Researcher: The target is a PPIase cyclophilin-type domain-containing protein from Phytophthora.

Target sequence: MECCELVGLMGDVAYQRCRLLLQELRKLHPIFVSPLEGMMEVEYLEYLQNQQEKIPKSKRAELQRTTRPIILLLDSSNDMLDGEDELLDFAMERTQLSRNELLAAAAFGDVPVVVEGSDSARKDYGEKLALAEETLETKAEEAAQQTLTRYREVSGHLYAFLVFEVDGVALPRVELELFHGVCPKTCKNFLALCEHKCVVAGFKLVM

Starting minibinder: MELLIELIIEFLKWFIKWLKEDDDDDDDDDIYLVIIRLPDGTFKQVYLDANGNETPKDPSKPKPPIVAYVNS

Folding the sequences together gives this model.
Amino acid sequence: MECCELVGLMGDVAYQRCRLLLQELRKLHPIFVSPLEGMMEVEYLEYLQNQQEKIPKSKRAELQRTTRPIILLLDSSNDMLDGEDELLDFAMERTQLSRNELLAAAAFGDVPVVVEGSDSARKDYGEKLALAEETLETKAEEAAQQTLTRYREVSGHLYAFLVFEVDGVALPRVELELFHGVCPKTCKNFLALCEHKCVVAGFKLVM
Amino acid sequence: MELLIELIIEFLKWFIKWLKEDDDDDDDDDIYLVIIRLPDGTFKQVYLDANGNETPKDPSKPKPPIVAYVNS
Repeated sequence: MECCELVGLMGDVAYQRCRLLLQELRKLHPIFVSPLEGMMEVEYLEYLQNQQEKIPKSKRAELQRTTRPIILLLDSSNDMLDGEDELLDFAMERTQLSRNELLAAAAFGDVPVVVEGSDSARKDYGEKLALAEETLETKAEEAAQQTLTRYREVSGHLYAFLVFEVDGVALPRVELELFHGVCPKTCKNFLALCEHKCVVAGFKLVM
Repeated sequence: MELLIELIIEFLKWFIKWLKEDDDDDDDDDIYLVIIRLPDGTFKQVYLDANGNETPKDPSKPKPPIVAYVNS
């Protein structure tokens, strides 16, 4: 029985697409998949650094930039699947399903059936294949948003943003995740300031 | 890009220094770690002391607690 671990960002559509594919793959092929919770960015970066035996150093730099999901094959030395395309190739080899059939399985929760002799079944099959990509994308977007929202509600971390202004020109927005459990007084004080002074938090910085 | 990163670091120095001035914690040798994701997708680790000053990484010591993640 093959064993794997899916690694990626919980709020990332690409991660959620791979998760949905793996959920369908394990119904069709004897494979154990580790718990599929996903990670926040800091956890992902630390994970990449700690997995030096399975993830080559040069690949780690690329994965940091793209944050693509990966699948680590736990029974194979230094084997990994880099992203959805490699996962689909892996699944095609093991299930005898086409790429579009696998996408449809992830999108609809069921492998579409090729039924000879039935015009209505053949039409349904073709419609599921035609809608698979869009349906999967929407499903993954919803899963990413729901997962991230649930995590943020229970994480104990605080989330804010800054907009710096130089000579009357606003710079790009900067997102913050504050680790409240480490510095609770500072996080509480900063949050109180944010509640009274929204998008101009950067206005308080000395330039 | 370098201007934005400089502003983020100055904010973090101010933020940490302000925190320590308000906190009666007597451990003045605390080191804090901030992770900044740069616009090119790479990461910068910033080690800050209790006064908000940037310090070099000390590999002989345990990794300091991460107090913030910044996505720029």

Modeller: Every structure and outcome here is a computed prediction, not a measurement.

Researcher: Round one makes D23→N and P62→Y, at binder loop positions with no steady hold on the target. What happens?

Modeller: The pair is predicted to improve binding and becomes the running best. N23 grazes target K185 and T186, while Y62 finds no steady partner. The pose shifts: binder R37 trades a hydrogen bond to target R65's backbone for salt bridges with target D12 and E41, though binder K63 loses its bridge to target E46. The gain may come from that repositioning, and neither edit can be credited alone.

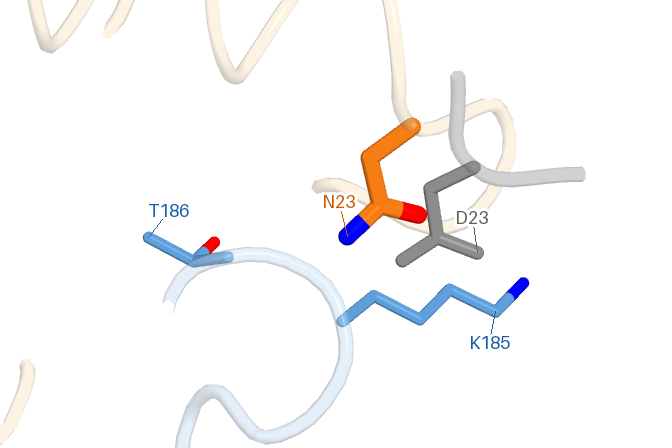
D23→N beside target K185 and T186, with the old side chain gray, the new one orange and target residues blue. Here and below, any dashes link polar atoms that lie close in one sampled model; only those that persist from model to model count as bonds in the text.

Researcher: L4, on the binder's helix, rests against target F164, L171, P172 and V174. What does L4→K do?

Modeller: The modelled interaction gets weaker, so leucine stays. K4 makes no lasting contact, although binder M1 and L3 reach target L171. A charged side chain probably has little to offer this nonpolar patch.

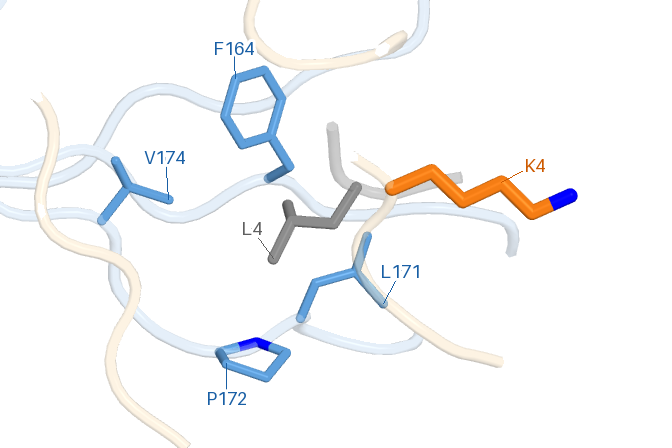
L4→K with target F164, L171, P172 and V174.

Researcher: And K57→H with P65→M? In the binder's loop, K57 brushes target Q49, and P65 sits against target V42 and F179.

Modeller: Predicted binding is about the same, and neither is kept. H57 has no steady partner. M65 retains proline's contacts and adds a backbone hydrogen bond with target F179, without evident net benefit.

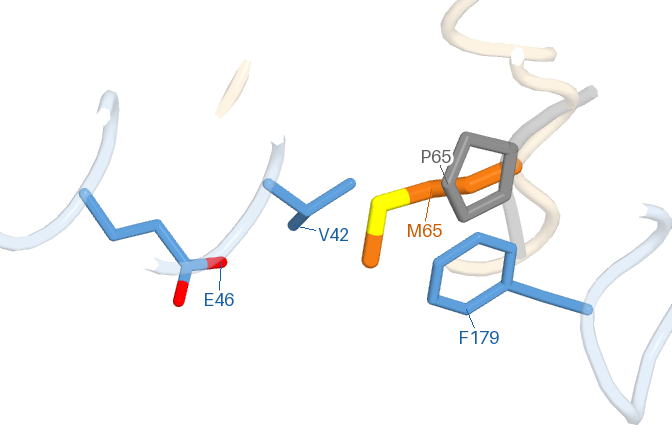
P65→M near target V42, E46 and F179.

Researcher: On the binder's strands, T42 touches target T66, while V67 lies against target F179 and pairs backbones with E177. How do T42→Q and V67→R fare?

Modeller: They come out far behind in the prediction and are dropped. Q42 only skims target R65. R67 keeps the backbone bond and forms salt bridges with target E41 and E177, but leaves F179, and binder I35 loses target L45. The new charge pairs may not repay the lost nonpolar packing, though either edit could be responsible.

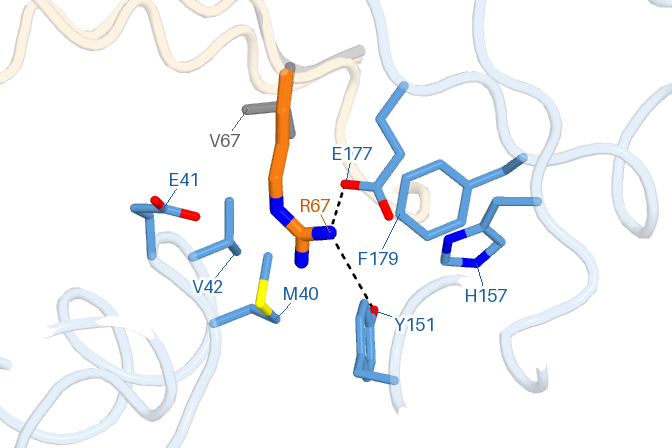
V67→R among target M40, E41, E177 and F179.

Researcher: What about I66→N with Y69→E, on the binder's third strand? I66 contacts target L178. Y69 hydrogen-bonds to target E41 and E177 and pairs backbones with E175.

Modeller: Affinity is expected to fall sharply, so the running best stands. The variant cannot be placed reliably, leaving its contacts unknown. Plausibly, glutamate is repelled by the acidic cluster and asparagine suits the target leucine poorly, but their effects cannot be separated.

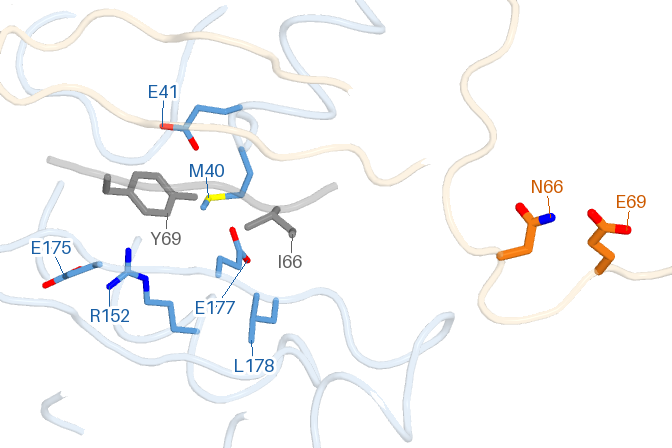
Y69→E and I66→N, laid onto the earlier pose, with target E41, E175, E177 and L178.

Researcher: Suppose that tyrosine, facing target E41, E175 and E177, changes alone: Y69→R?

Modeller: This is expected to enhance affinity and is carried forward. R69 keeps the backbone bond and forms salt bridges with those glutamates. Matching their negative charge apparently outweighs having positive target R152 nearby.

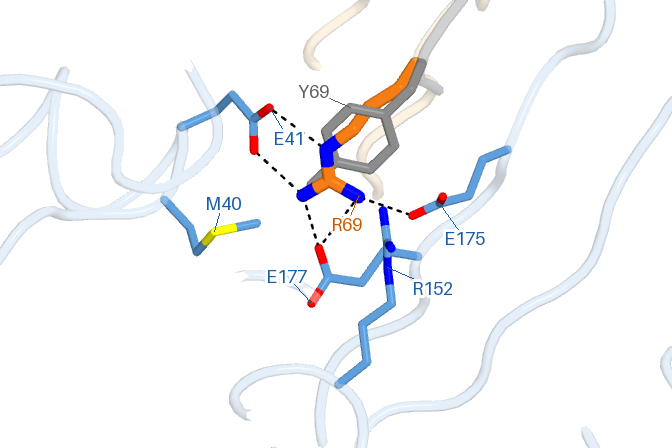
Y69→R with target E41, R152, E175 and E177.

Researcher: Binder F15, on the helix, touches target L178 and F190, and binder I35, on the first strand, touches target V42. What comes of F15→W with I35→R?

Modeller: The pair is predicted to impair binding severely and is discarded. No trustworthy pose emerges. Tryptophan may be too bulky, or arginine may bury a charge against nonpolar surface; this round cannot tell which.

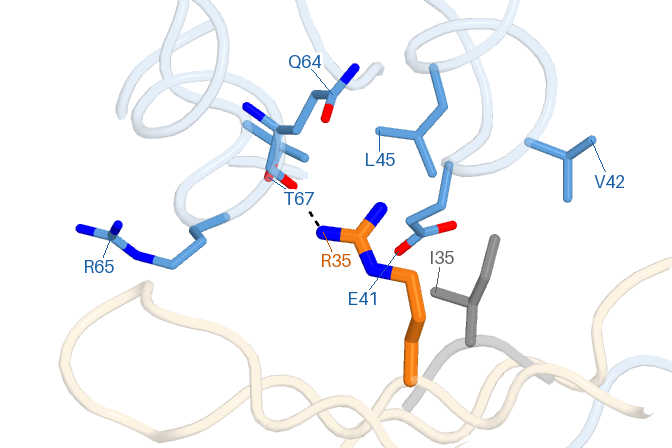
I35→R near target E41, V42 and L45.

Researcher: Binder R69 now bridges to target E41, E175 and E177. How does R69→N compare?

Modeller: It falls behind in the prediction, so arginine remains. N69 keeps the backbone pairing and hydrogen-bonds to target E41, but the salt bridges vanish, and binder V67 loses target F179. That suggests positive charge matters here beyond polarity alone.

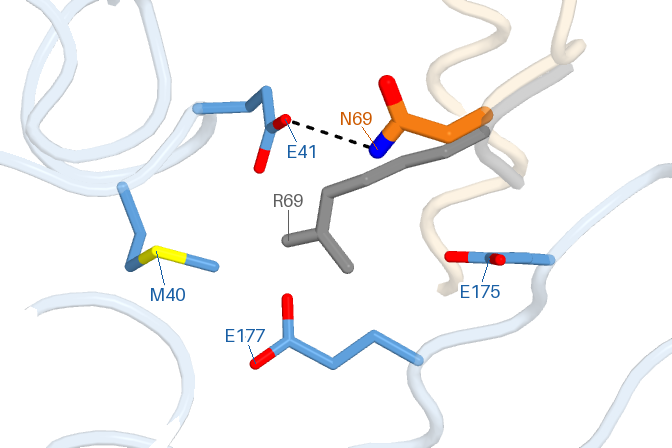
R69→N facing target E41, E175 and E177.

Researcher: On the binder's helix, L7 leans on target F164. What about L7→Y?

Modeller: The prediction is essentially level, and L7 stays. The larger ring reaches target V166 and L171 as well as F164, but binder L3 loses V166. One residue may simply be taking over its neighbour's surface.

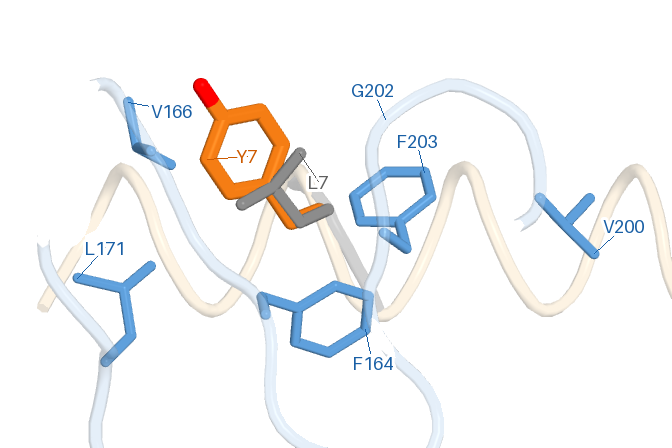
L7→Y beside target F164, V166 and L171.

Researcher: Take F43→L with P65→L. Binder F43, on the second strand, contacts target E41, Y44, L45 and T67 and pairs backbones with R65. Binder P65 still meets target V42 and F179.

Modeller: The modelled interaction gets stronger, and both join the running best. L43 preserves phenylalanine's contacts, and binder I35 gains target E41. L65 exchanges proline's packing for a backbone hydrogen bond with target F179. Leucine has the backbone NH that proline lacks, but methionine also bonded there without a gain in its pair, so that bond alone is an incomplete explanation.

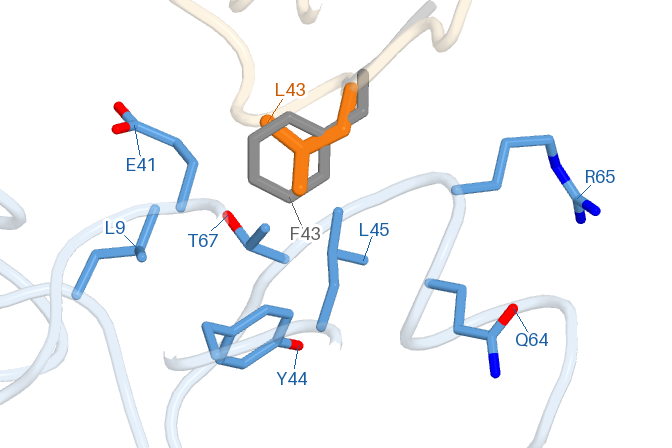
F43→L among target E41, Y44, L45, R65 and T67.

Researcher: Binder helix residue L12 has no regular target partner. What does L12→F change?

Modeller: Expected affinity hardly moves, and the edit is left out. F12 reaches target L176, but that contact seems to add little.

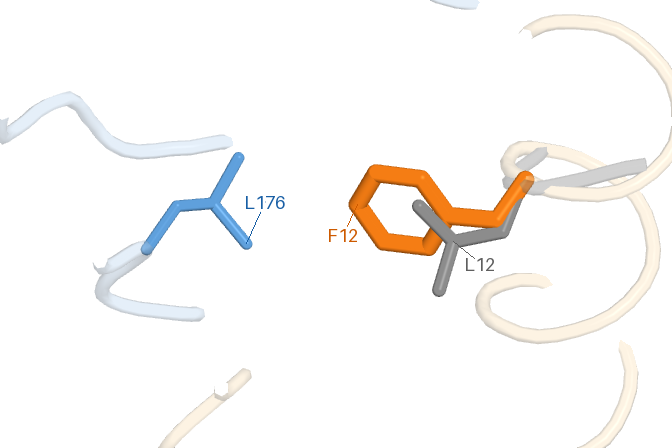
L12→F next to target L176.

Researcher: And I66→V with V67→A? These binder strand residues touch target L178 and F179, respectively.

Modeller: Together they are expected to reduce affinity, so neither is adopted. V66 contacts target L176 and L178. A67 keeps its backbone bond but loses target F179, while salt bridges from binder R37 to target E41 and binder R69 to target E177 disappear. Smaller side chains may seat the strand less well.

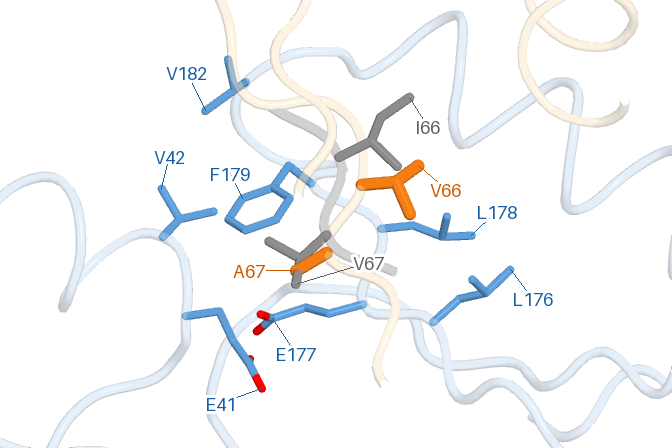
V67→A and I66→V with target L176, E177, L178 and F179.

Researcher: Binder loop residue D40 only grazes target T66. How does D40→Y do?

Modeller: It makes no real difference to predicted binding, and D40 stays. Y40 finds no stable contact, suggesting a position peripheral to the interface.

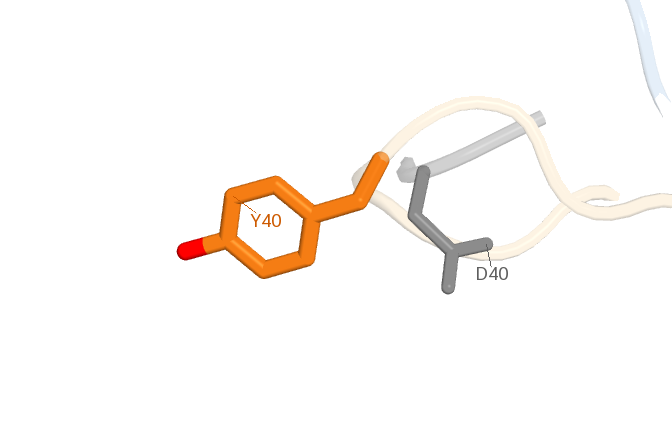
D40→Y, with no target residue close enough to draw.

Researcher: On the binder's helix, F15 meets target F190 and L19 meets target T186. What follows from F15→M and L19→I?

Modeller: The pair roughly ties with the running best in the prediction and is set aside. Both replacements keep those partners, though binder W18 loses target N189. These nonpolar substitutes appear able to do similar work.

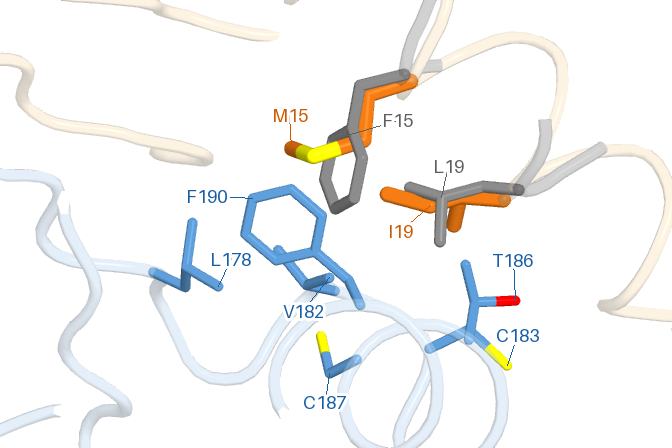
L19→I and F15→M near target C183, T186 and F190.

Researcher: Binder loop residue N71 pairs backbones with target R173. What about N71→Y?

Modeller: Modelled binding holds steady, so N71 remains. Y71 keeps that bond, lies against target E175 and hydrogen-bonds to target R152 and E175. The contacts do not explain why no gain follows.

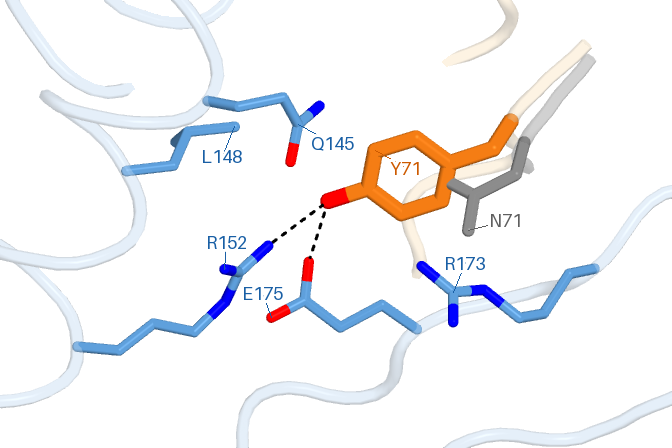
N71→Y with target R152, R173 and E175.

Researcher: Consider L4→I with I8→L on the binder's helix. L4 covers target F164, L171, P172 and V174, and I8 also touches V174.

Modeller: Expected affinity is much the same, and neither is kept. I4 holds target L171 and P172, while L8 takes F164 and V174. The same patch stays covered, which probably explains the tie.

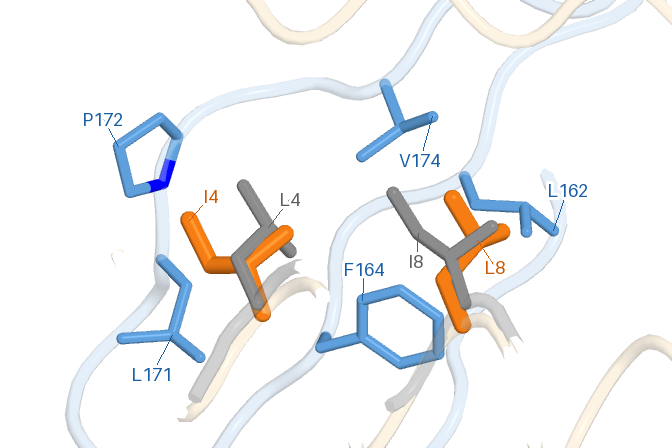
L4→I and I8→L against target F164, L171, P172 and V174.

Researcher: Binder helix residue W18 lies against target T186, N189 and F190. What does W18→Q bring?

Modeller: It comes out ahead in the prediction and enters the running best. Q18 merely brushes target T186, but binder F11 gains target L176, and binder F15 and L19 gain target C183, while some contacts elsewhere are lost. Removing the bulky ring may let the helix settle more favorably.

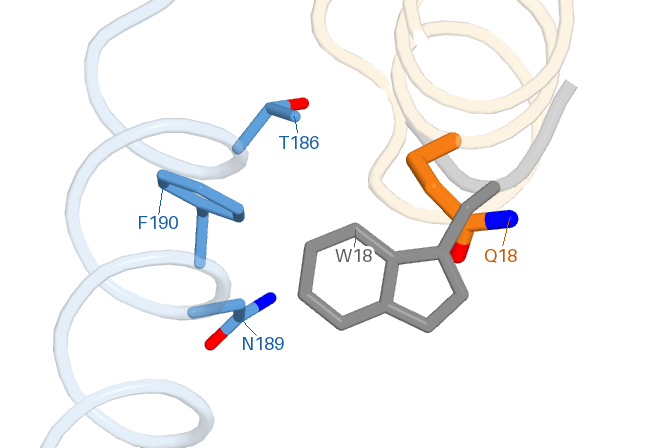
W18→Q beside target T186, N189 and F190.

Researcher: And L3→Y with F15→L on that helix? L3 touches target V166, and F15 now spans target C183, T186 and F190.

Modeller: The pair is predicted to impair binding and is not kept. Y3 still touches target V166, but L15 retains only F190. Binder F11 loses target L176, and binder L19 loses target C183. Leucine's shorter reach is a plausible cause, although the tyrosine may contribute.

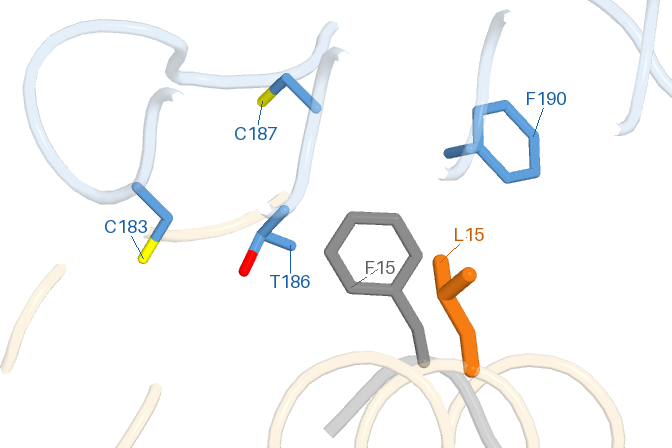
F15→L with target C183, T186 and F190.

Researcher: Which design is best overall?

Modeller: The one carrying D23→N, P62→Y, Y69→R, F43→L, P65→L and W18→Q. It is far ahead of the start in the prediction, with a confidently modelled interface.

Its sequence: MELLIELIIEFLKWFIKQLKEDNDDDDDDDIYLVIIRLPDGTLKQVYLDANGNETPKDPSKYKPLIVARVNS

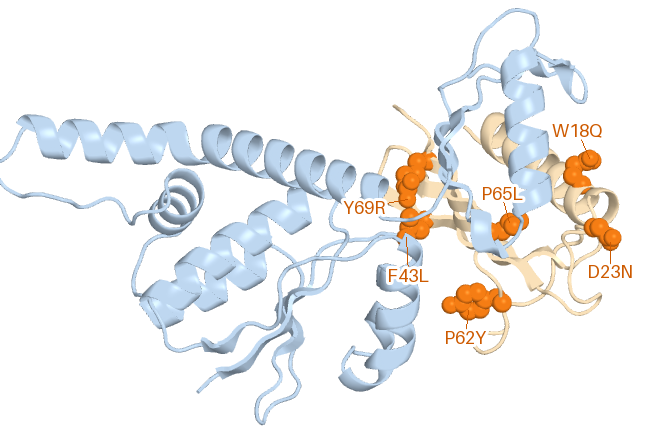
The final complex, with the target pale blue, the binder pale orange and side chains that differ from the start as orange spheres.

Researcher: What does this target want from a binder?

Modeller: The predictions favor a nonpolar helix face. Binder positions 3, 4, 7 and 8 cover the patch around target F164, while F11, W14, F15 and L19 cover target L176, C183, T186, F190 and L193. Some nonpolar swaps are tolerated, and position 18 does better with glutamine than tryptophan.

They also favor a binder strand pairing backbones with target E175, E177 and F179, with branched nonpolar residues at binder 66 and 67. Binder arginines at 37 and 69 meet the acidic surface around target E41, while binder I35 and L43 supply nonpolar packing near target L45.

The predictions argue against lysine at binder position 4 and against losing the positive charge at 69. Less certainly, because the edits came in pairs, they disfavor tryptophan or leucine at 15, arginine at 35 or 67, and smaller or polar residues at 66 and 67. Extra contacts alone often leave predicted binding unchanged.